# Designing a Nanobody Against a Winged Helix-Turn-Helix Domain

The target is a winged helix-turn-helix domain-containing protein from an unclassified member of Candidatus Micrarchaeota, and the sequence shown may be just one domain of it. Folds of this family often bind DNA.

Target sequence: MVSIEQYFGECAGVIWRALNGKAPQSLSQLSRSTKLSPARLNAGLGWLAREGKLQVDGDAPLRYRFSLK

The site considered here is mostly helical, with some loop residues at its edges. It mixes acidic residues (E5, E10, E51), basic ones (R17, K35, R40, K53) and greasy or aromatic ones (V2, Y7, V14, W16, L36, W47, L48). A binder therefore has to satisfy charge and bury hydrophobic surface at once.

The binder is a nanobody, a single antibody domain that usually contacts its target through three loops, CDR1, CDR2 and CDR3. Residues are numbered sequentially along the chain, not by an antibody scheme.

Starting binder: DVQLVESGGGLVQPGGSLRLSCAYSGSISSLYFIDWYRQAPGKERELVAGIYRLSFEDADSTNYADSVKGRFTISRDSAKNTVYLQMNSLKPEDTAVYYCNANNYFRGKPYDYWGQGTQVTVSS

Predicted structure:
Amino acid sequence: MVSIEQYFGECAGVIWRALNGKAPQSLSQLSRSTKLSPARLNAGLGWLAREGKLQVDGDAPLRYRFSLK
Amino acid sequence: DVQLVESGGGLVQPGGSLRLSCAYSGSISSLYFIDWYRQAPGKERELVAGIYRLSFEDADSTNYADSVKGRFTISRDSAKNTVYLQMNSLKPEDTAVYYCNANNYFRGKPYDYWGQGTQVTVSS
């Protein structure tokens, strides 16, 4: 049985891999590169943000580009 | 910990095929991303293909660089602890050292392991 922490932690891991060593990516670019559903993508981003691992560029949420700190 | 051994490299003519193998051992699970990278002389290492399986899914997920889509296929035989890269329709620009990489990130901890590489040379 997959724990809830394992489930969402793995979503974060996929996003981390997509961002590691890469230029900042928009939400749509991350959606394409990770192939995560919108729900899983947002959950993984929230997880990484909570860990203090995300940096964002952009002046509004719709124009955010994500990278790793 | 984790050991990765690449094999299957060699010299091949344009249009030919090769199959690379990455045998892994140690404490590696299906949660690890197994990626193939390549590095040509004087260039930066670039991702070629990757394979992983989320613990809540029953099929592998794969991804490819645009330059190899339709020509290369990544696959996994979990019983043999091996990941394969089938390379078809090879071109001179595919010439590089190919590296197998096992990586994971979980709960703030990154893991990153590399093999020694195998040379692929495509020339007429």

Structures and changes in binding alike come from a structure prediction model's view of the interface; nothing here is measured in the lab. Each step modifies the parent sequence, meaning the best design so far.

## Step 1: S55->L

S55 is a small polar residue in CDR2. The starting binder has no reliably predicted pose, so we cannot say what S55 touches. The substitution brings in a larger, greasy side chain.

The S55->L change seems to hurt predicted binding, and the parent sequence stays. The variant has no dependable pose either, so contacts cannot explain the result. Loss of polarity is one possible reason.

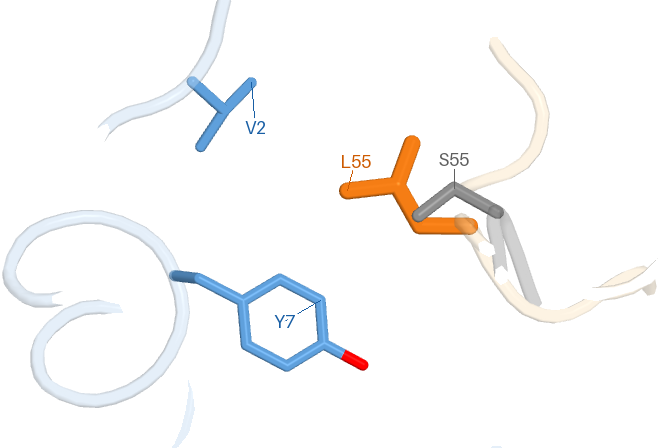
Close-up of S55->L with the old binder laid onto the new pose, old side chain gray, new one orange, and target residues V2 and Y7 blue. These views use one predicted model apiece and draw its polar contacts as dashes; the text follows the consensus of the predictions, so the two can differ.

## Step 2: D35->R, F56->I, Y105->L

This step touches all three loops. D35 (CDR1) switches from acidic to basic, while F56 (CDR2) and Y105 (CDR3) lose their aromatic rings. The old contacts remain undefined.

The variant is likely to bind the target less avidly than the parent sequence, which is kept. The new pose is just as uncertain. Losing two rings and reversing a charge could each matter, but the step cannot separate them.

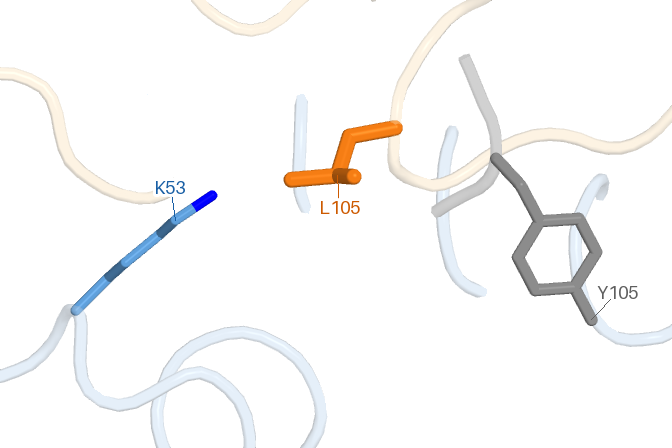
Close-up of Y105->L with the old binder laid onto the new pose, near target residue K53.

## Step 3: F33->S, S55->N, G108->S

F33 (CDR1) gives up a large aromatic ring for a small polar group. S55 (CDR2) becomes a longer polar residue, and G108 (CDR3) gains a side chain. No old contact can be assigned.

Logged prediction: binder likely looser than the parent sequence, which carries on unchanged. No trustworthy contacts appear. The missing ring at 33 is a plausible contributor, though not an isolated one.

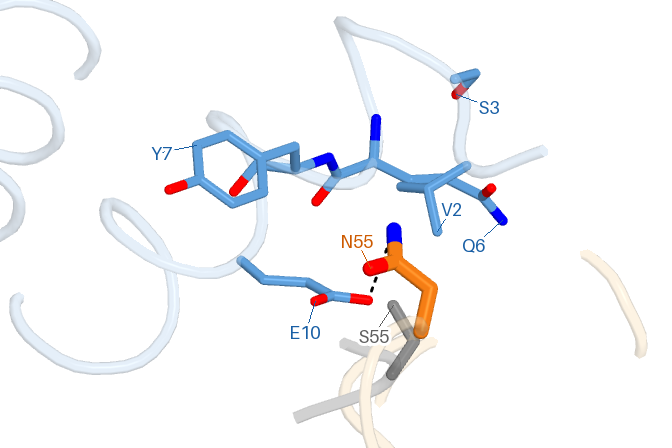
Close-up of S55->N beside target residues V2, S3, Q6, Y7 and E10.

## Step 4: R107->D

R107 is a basic residue in CDR3, and its partners are still unresolved. This single substitution reverses its charge.

Consider R107->D: relative to the parent sequence, the predicted affinity of this binder for the target is lowered, so the substitution is dropped. The pose remains unclear, but an acidic side chain probably suits a site containing E5, E10 and E51 poorly.

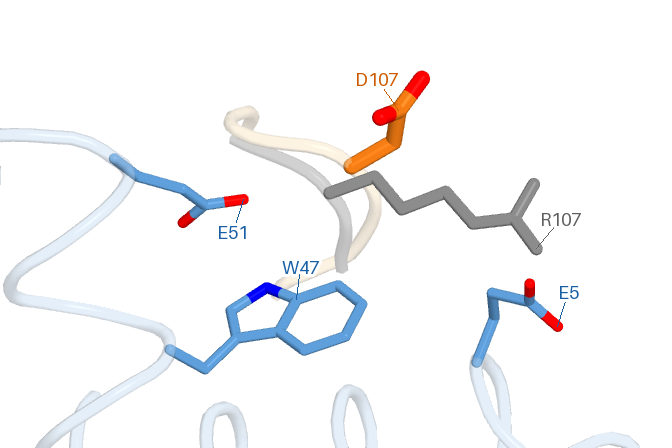
Close-up of R107->D beside target residues E5, W47 and E51.

## Step 5: F33->N, S55->Y, E57->Y

F33 again loses its ring, this time to asparagine. In CDR2, S55 and E57 both become tyrosine, which adds bulk and removes one negative charge. The starting contacts are still unknown.

If these three are applied to the binder, binding is predicted to go down, and the parent sequence stands. With no firm pose, the contacts give no explanation, and the three effects cannot be told apart.

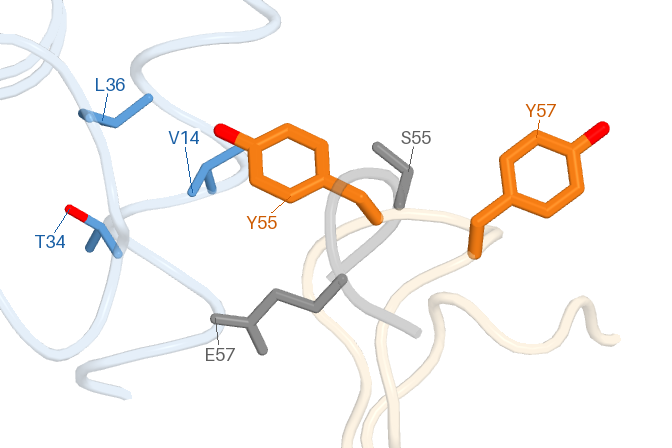
Close-up of S55->Y and E57->Y with the old binder laid onto the new pose, near target residues V14, T34 and L36.

## Step 6: D35->E, F106->I, R107->K

These are gentler swaps. D35->E and R107->K preserve charge but alter length and shape, while F106->I in CDR3 trades an aromatic side chain for an aliphatic one. The old contacts are unresolved.

The combined change seems to hurt predicted binding, so none of it is carried forward. The new contacts are undefined too. Keeping the charges is evidently not enough to rescue this trio, but the culprit cannot be named.

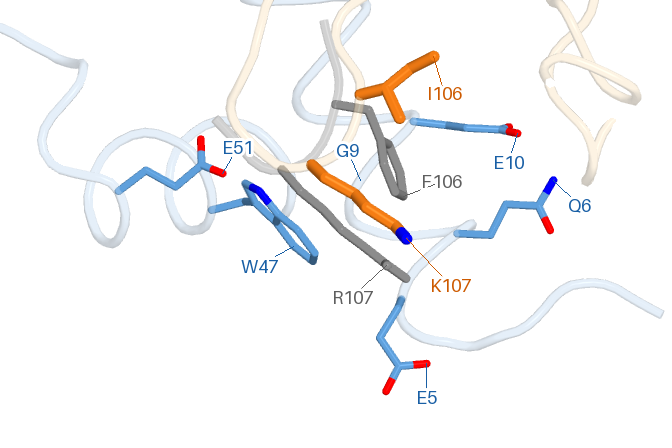
Close-up of F106->I and R107->K beside target residues E5, Q6, G9, E10, W47 and E51.

## Step 7: F56->E

F56 in CDR2 is changed alone, from a greasy aromatic residue to an acidic one. Its partners in the parent sequence are not known.

The F56->E variant is likely to bind the target less avidly than the parent sequence, which remains in place. No clear pose emerges. The likely problem is the exchange of an aromatic surface for a negative charge.

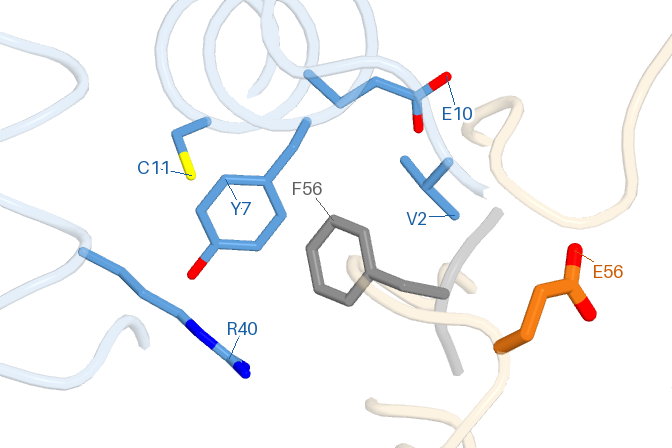
Close-up of F56->E beside target residues V2, Y7, E10, C11 and R40.

## Step 8: L31->Y, F56->W, G108->N

L31 (CDR1) gains an aromatic ring with a hydroxyl, F56 (CDR2) gets a larger aromatic system, and G108 (CDR3) acquires a polar side chain. As before, the old contacts cannot be assigned.

Logged prediction: binder likely tighter than the parent sequence. All three substitutions are carried forward.

Contacts can now be read. Y31 sits against target Q6, W56 covers Y7, E10, C11, L36 and R40, and N108 hydrogen-bonds to K53. The added aromatic surface and polar contact plausibly help, but the credit belongs to the trio.

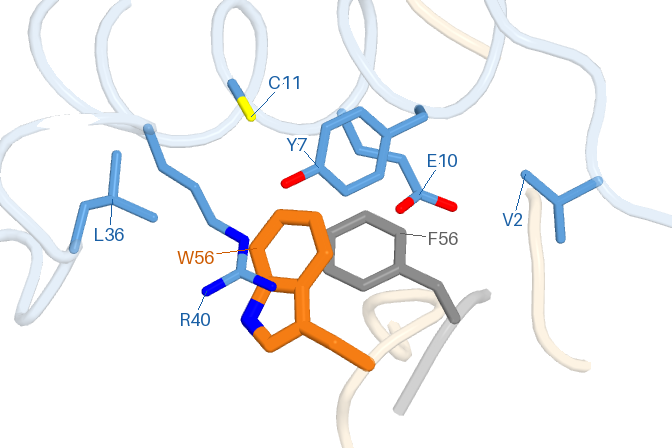
Close-up of F56->W beside target residues V2, Y7, E10, C11, L36 and R40.

## Step 9: Y52->F, R53->Y, L54->A

All three residues lie in CDR2. In the parent sequence Y52 rests on target V14, R53 has only a marginal contact with E10, and L54 presses against E10 and V14. The substitutions remove a hydroxyl, replace a positive charge with a ring, and shorten a greasy side chain.

Consider the three together: relative to the parent sequence, predicted affinity is lowered, and the parent sequence is retained. The pose is no longer dependable. Less greasy surface at 54 may contribute, but this step does not isolate it.

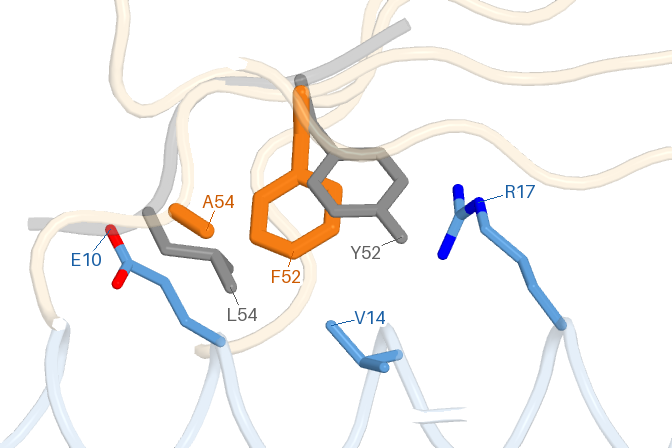
Close-up of Y52->F and L54->A beside target residues E10, V14 and R17.

## Step 10: Y31->I

Y31 in CDR1 contacts target Q6. Isoleucine is greasy but has neither ring nor hydroxyl.

If Y31->I is applied to the binder, binding is predicted to go down, so Y31 stays. I31 finds no lasting partner, and the binder shifts. Contacts from F33 and L54 to E10 and from Y52 to V14 disappear, while Y105 and N108 gain contacts with E51. Those gains do not appear to compensate for the loss of the aromatic, polar side chain.

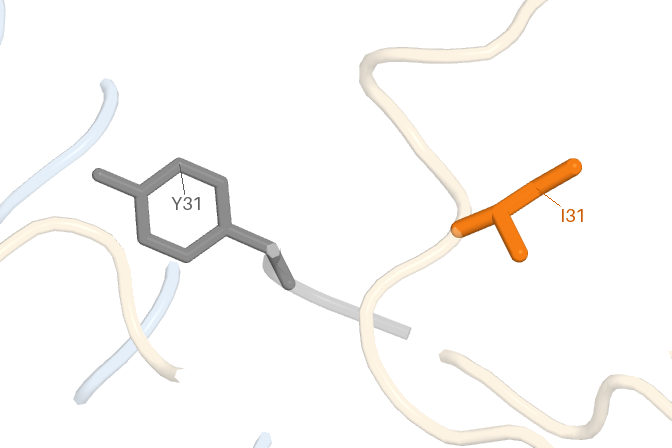
Close-up of Y31->I with the old binder laid onto the new pose, with no target residue close enough to be drawn.

## Step 11: D35->N, L54->V, R107->K

D35 (CDR1) forms a salt bridge with target R17, and L54 (CDR2) lies against E10 and V14. R107 (CDR3) has no stable contact in this pose. The substitutions neutralize D35, trim L54 and keep the charge at 107.

The combined change seems to hurt predicted binding badly, and the parent sequence is kept. The pose loses its definition. Removing the charge that faces R17 is a likely contributor, though it is not tested alone.

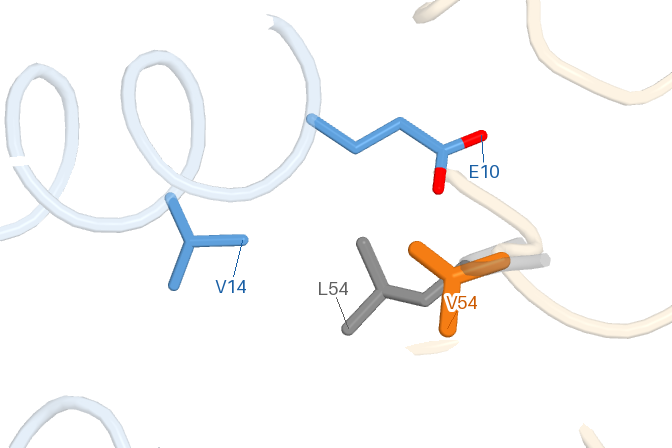
Close-up of L54->V, laid onto the earlier design's pose, beside target residues E10 and V14.

## Step 12: G50->Y, D58->T, P110->A

None of these residues has a stable target contact in the parent sequence. G50 and D58 belong to CDR2, P110 to CDR3. The substitutions add an aromatic side chain, remove a negative charge and replace proline with a small residue.

The variant is likely to bind the target more avidly than the parent sequence, and all three substitutions are carried forward.

Y50 now lies against R17, joined there by D35 and L47. T58 and A110 still touch nothing consistently. L54 loses E10 and V14, and W56 loses L36. Extra contact around R17 may outweigh those losses, but the trio shares the credit.

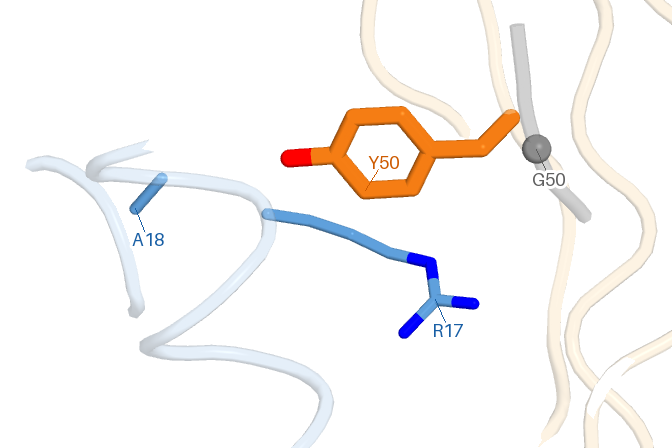
Close-up of G50->Y beside target residues R17 and A18.

## Step 13: N103->H

N103 in CDR3 has only a slight contact with target R17. Histidine replaces its amide with an aromatic ring that can carry positive charge.

Logged prediction: binder likely much looser than the parent sequence, so N103 remains. No reliable pose survives. A ring that may be positively charged could fit poorly beside R17, but there are no contacts to confirm this.

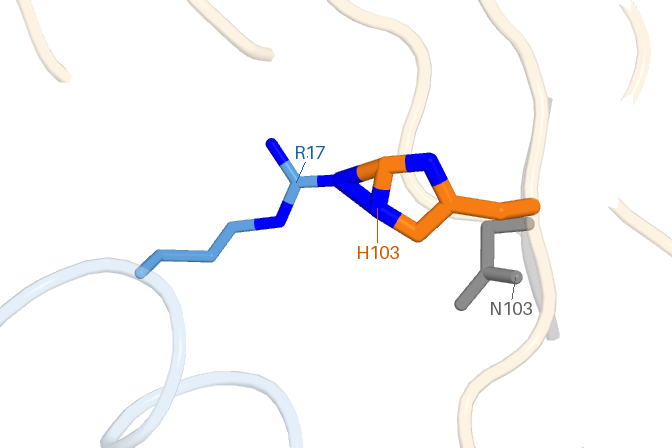
Close-up of N103->H beside target residue R17.

## Step 14: Y50->F, S55->H, N104->D

Y50 contacts R17. S55 touches V2 and hydrogen-bonds to E10 through both its backbone and its side chain. N104, in CDR3, only grazes Q6. The substitutions remove a hydroxyl, enlarge S55 and add a negative charge.

Consider the trio: relative to the parent sequence, predicted affinity is lowered, and none of it is kept.

F50 still meets R17, and H55 keeps its hydrogen bonds to E10 as well as its contact with V2. D104 only skims E10, and Y31 loses V2. Binder N63 gains a hydrogen bond to the backbone of target S33. With so much preserved, the contacts do not clearly explain the decline.

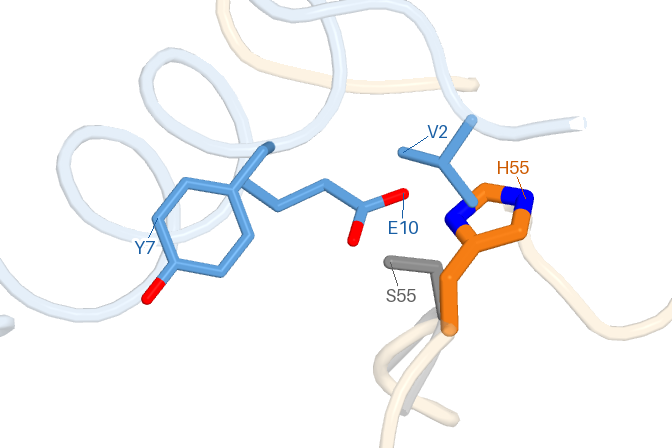
Close-up of S55->H beside target residues V2, Y7 and E10.

## Step 15: K109->R

K109 in CDR3 has no stable target contact. Arginine keeps the positive charge.

If K109->R is applied to the binder, binding is predicted to stay flat, and the parent sequence keeps K109. R109 also finds no steady partner, which fits a conservative swap at a position that does little in this pose.

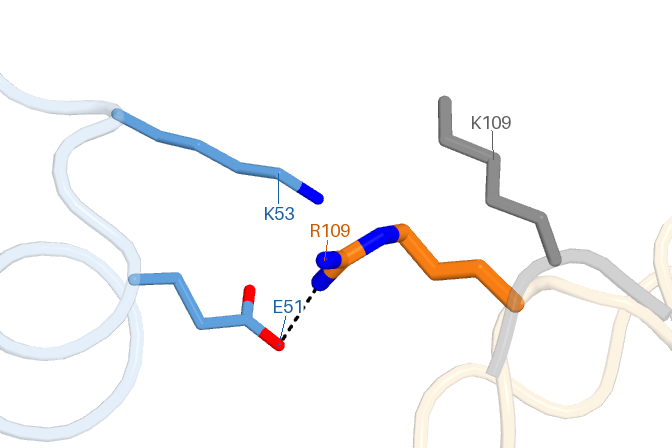
Close-up of K109->R beside target residues E51 and K53.

## Step 16: N103->Q

Position 103 returns, with N103 still in only slight contact with R17. Glutamine keeps the amide but places it on a longer side chain.

The N103->Q change seems to help predicted binding greatly, and Q103 is carried forward.

Q103 lies against W16 and hydrogen-bonds to R17. The binder shifts: Y31 reaches E10, L54 regains V14 and Y105 meets E51, while Y31 loses V2, F33 loses G13 and D35 no longer packs against R17. The extra reach of a neutral amide is the likely advantage.

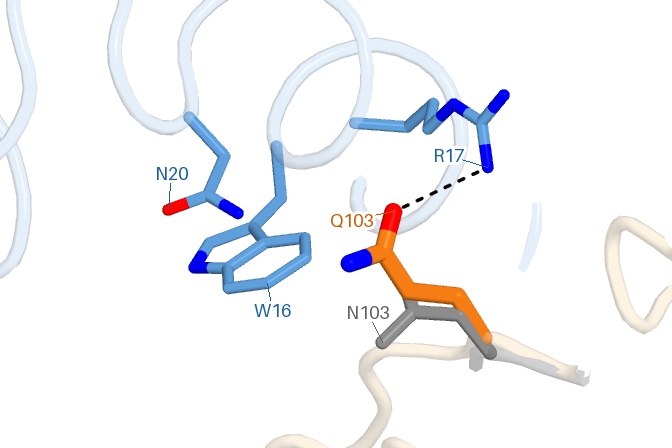
Close-up of N103->Q with the old binder laid onto the new pose, beside target residues W16, R17 and N20.

## Step 17: Q103->L

Q103 contacts W16 and hydrogen-bonds to R17. Leucine is greasy and cannot form that hydrogen bond through its side chain.

The Q103->L variant is likely to bind the target far less avidly than the parent sequence, so Q103 stays. L103 still lies against W16 and R17, and Y50, Y52 and S55 gain contacts. However, Y31 loses Q6, and Y105 loses G13 and E51. The missing hydrogen bond to R17 is the simplest likely reason.

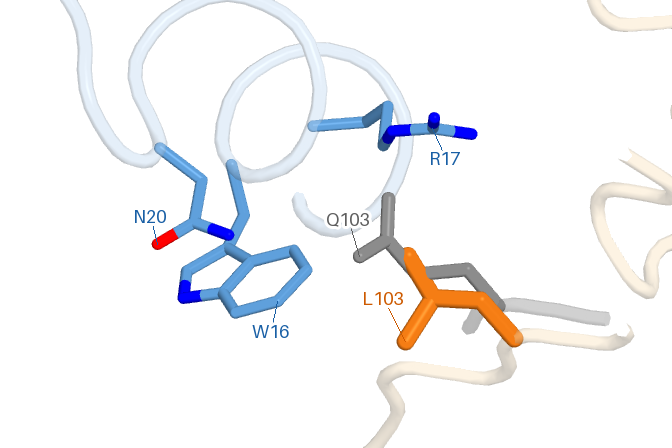
Close-up of Q103->L beside target residues W16, R17 and N20.

## The Best Design

The best design is the one from step 16. It carries L31->Y, G50->Y, F56->W, D58->T, N103->Q, G108->N and P110->A, and its predicted binding is far better than that of the starting binder.

Final binder: DVQLVESGGGLVQPGGSLRLSCAYSGSISSYYFIDWYRQAPGKERELVAYIYRLSWETADSTNYADSVKGRFTISRDSAKNTVYLQMNSLKPEDTAVYYCNAQNYFRNKAYDYWGQGTQVTVSS

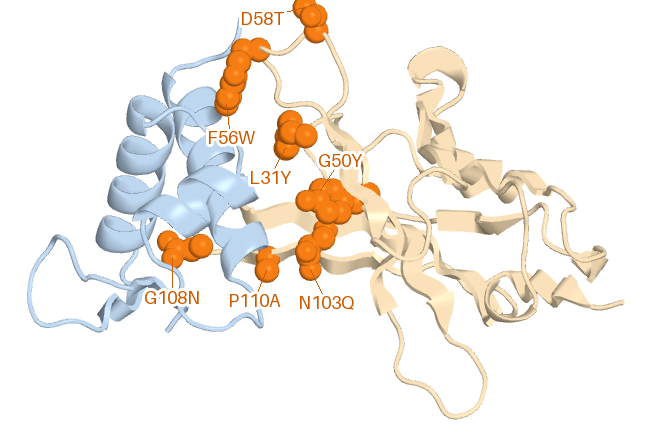
The whole final complex, with the target pale blue, the binder pale orange, and the side chains that differ from the start as orange spheres.

## What This Target Wants From a Binder

The clearest lesson is at 103. The predictions favor a neutral amide with enough reach to contact W16 and hydrogen-bond to R17. Glutamine does both, whereas asparagine barely reaches, and histidine and leucine each fare far worse.

In CDR1, the predictions favor tyrosine at 31, against Q6 and E10; isoleucine alone does worse. D35 forms a salt bridge with R17, and F33 packs against V14 and R17. Every replacement tried at 33 or 35 belongs to a losing group, so their individual importance is suggested, not shown.

In CDR2, position 56 calls for a broad aromatic side chain over Y7, E10, C11 and R40. Glutamate alone hurts, and tryptophan belongs to a winning trio. A small polar serine suits 55, where it touches V2 and hydrogen-bonds to E10; leucine alone is worse. Leucine at 54 covers V14, though its shorter replacements were tested only in groups.

In CDR3, R107 pairs with E5, and reversing its charge hurts. Y105 and F106 offer aromatic surface, Y105 to a patch that includes W16 and L48, and F106 to E5, Q6 and G9. N108 meets E51, but its benefit is not isolated from its partners. Position 109 appears tolerant of either basic residue.

The predictions therefore advise against placing acidic side chains at 56 or 107, giving up the ring at 31, or losing the amide at 103. Contact alone is not enough: leucine at 103 still touches W16 and R17, yet its predicted binding is far weaker.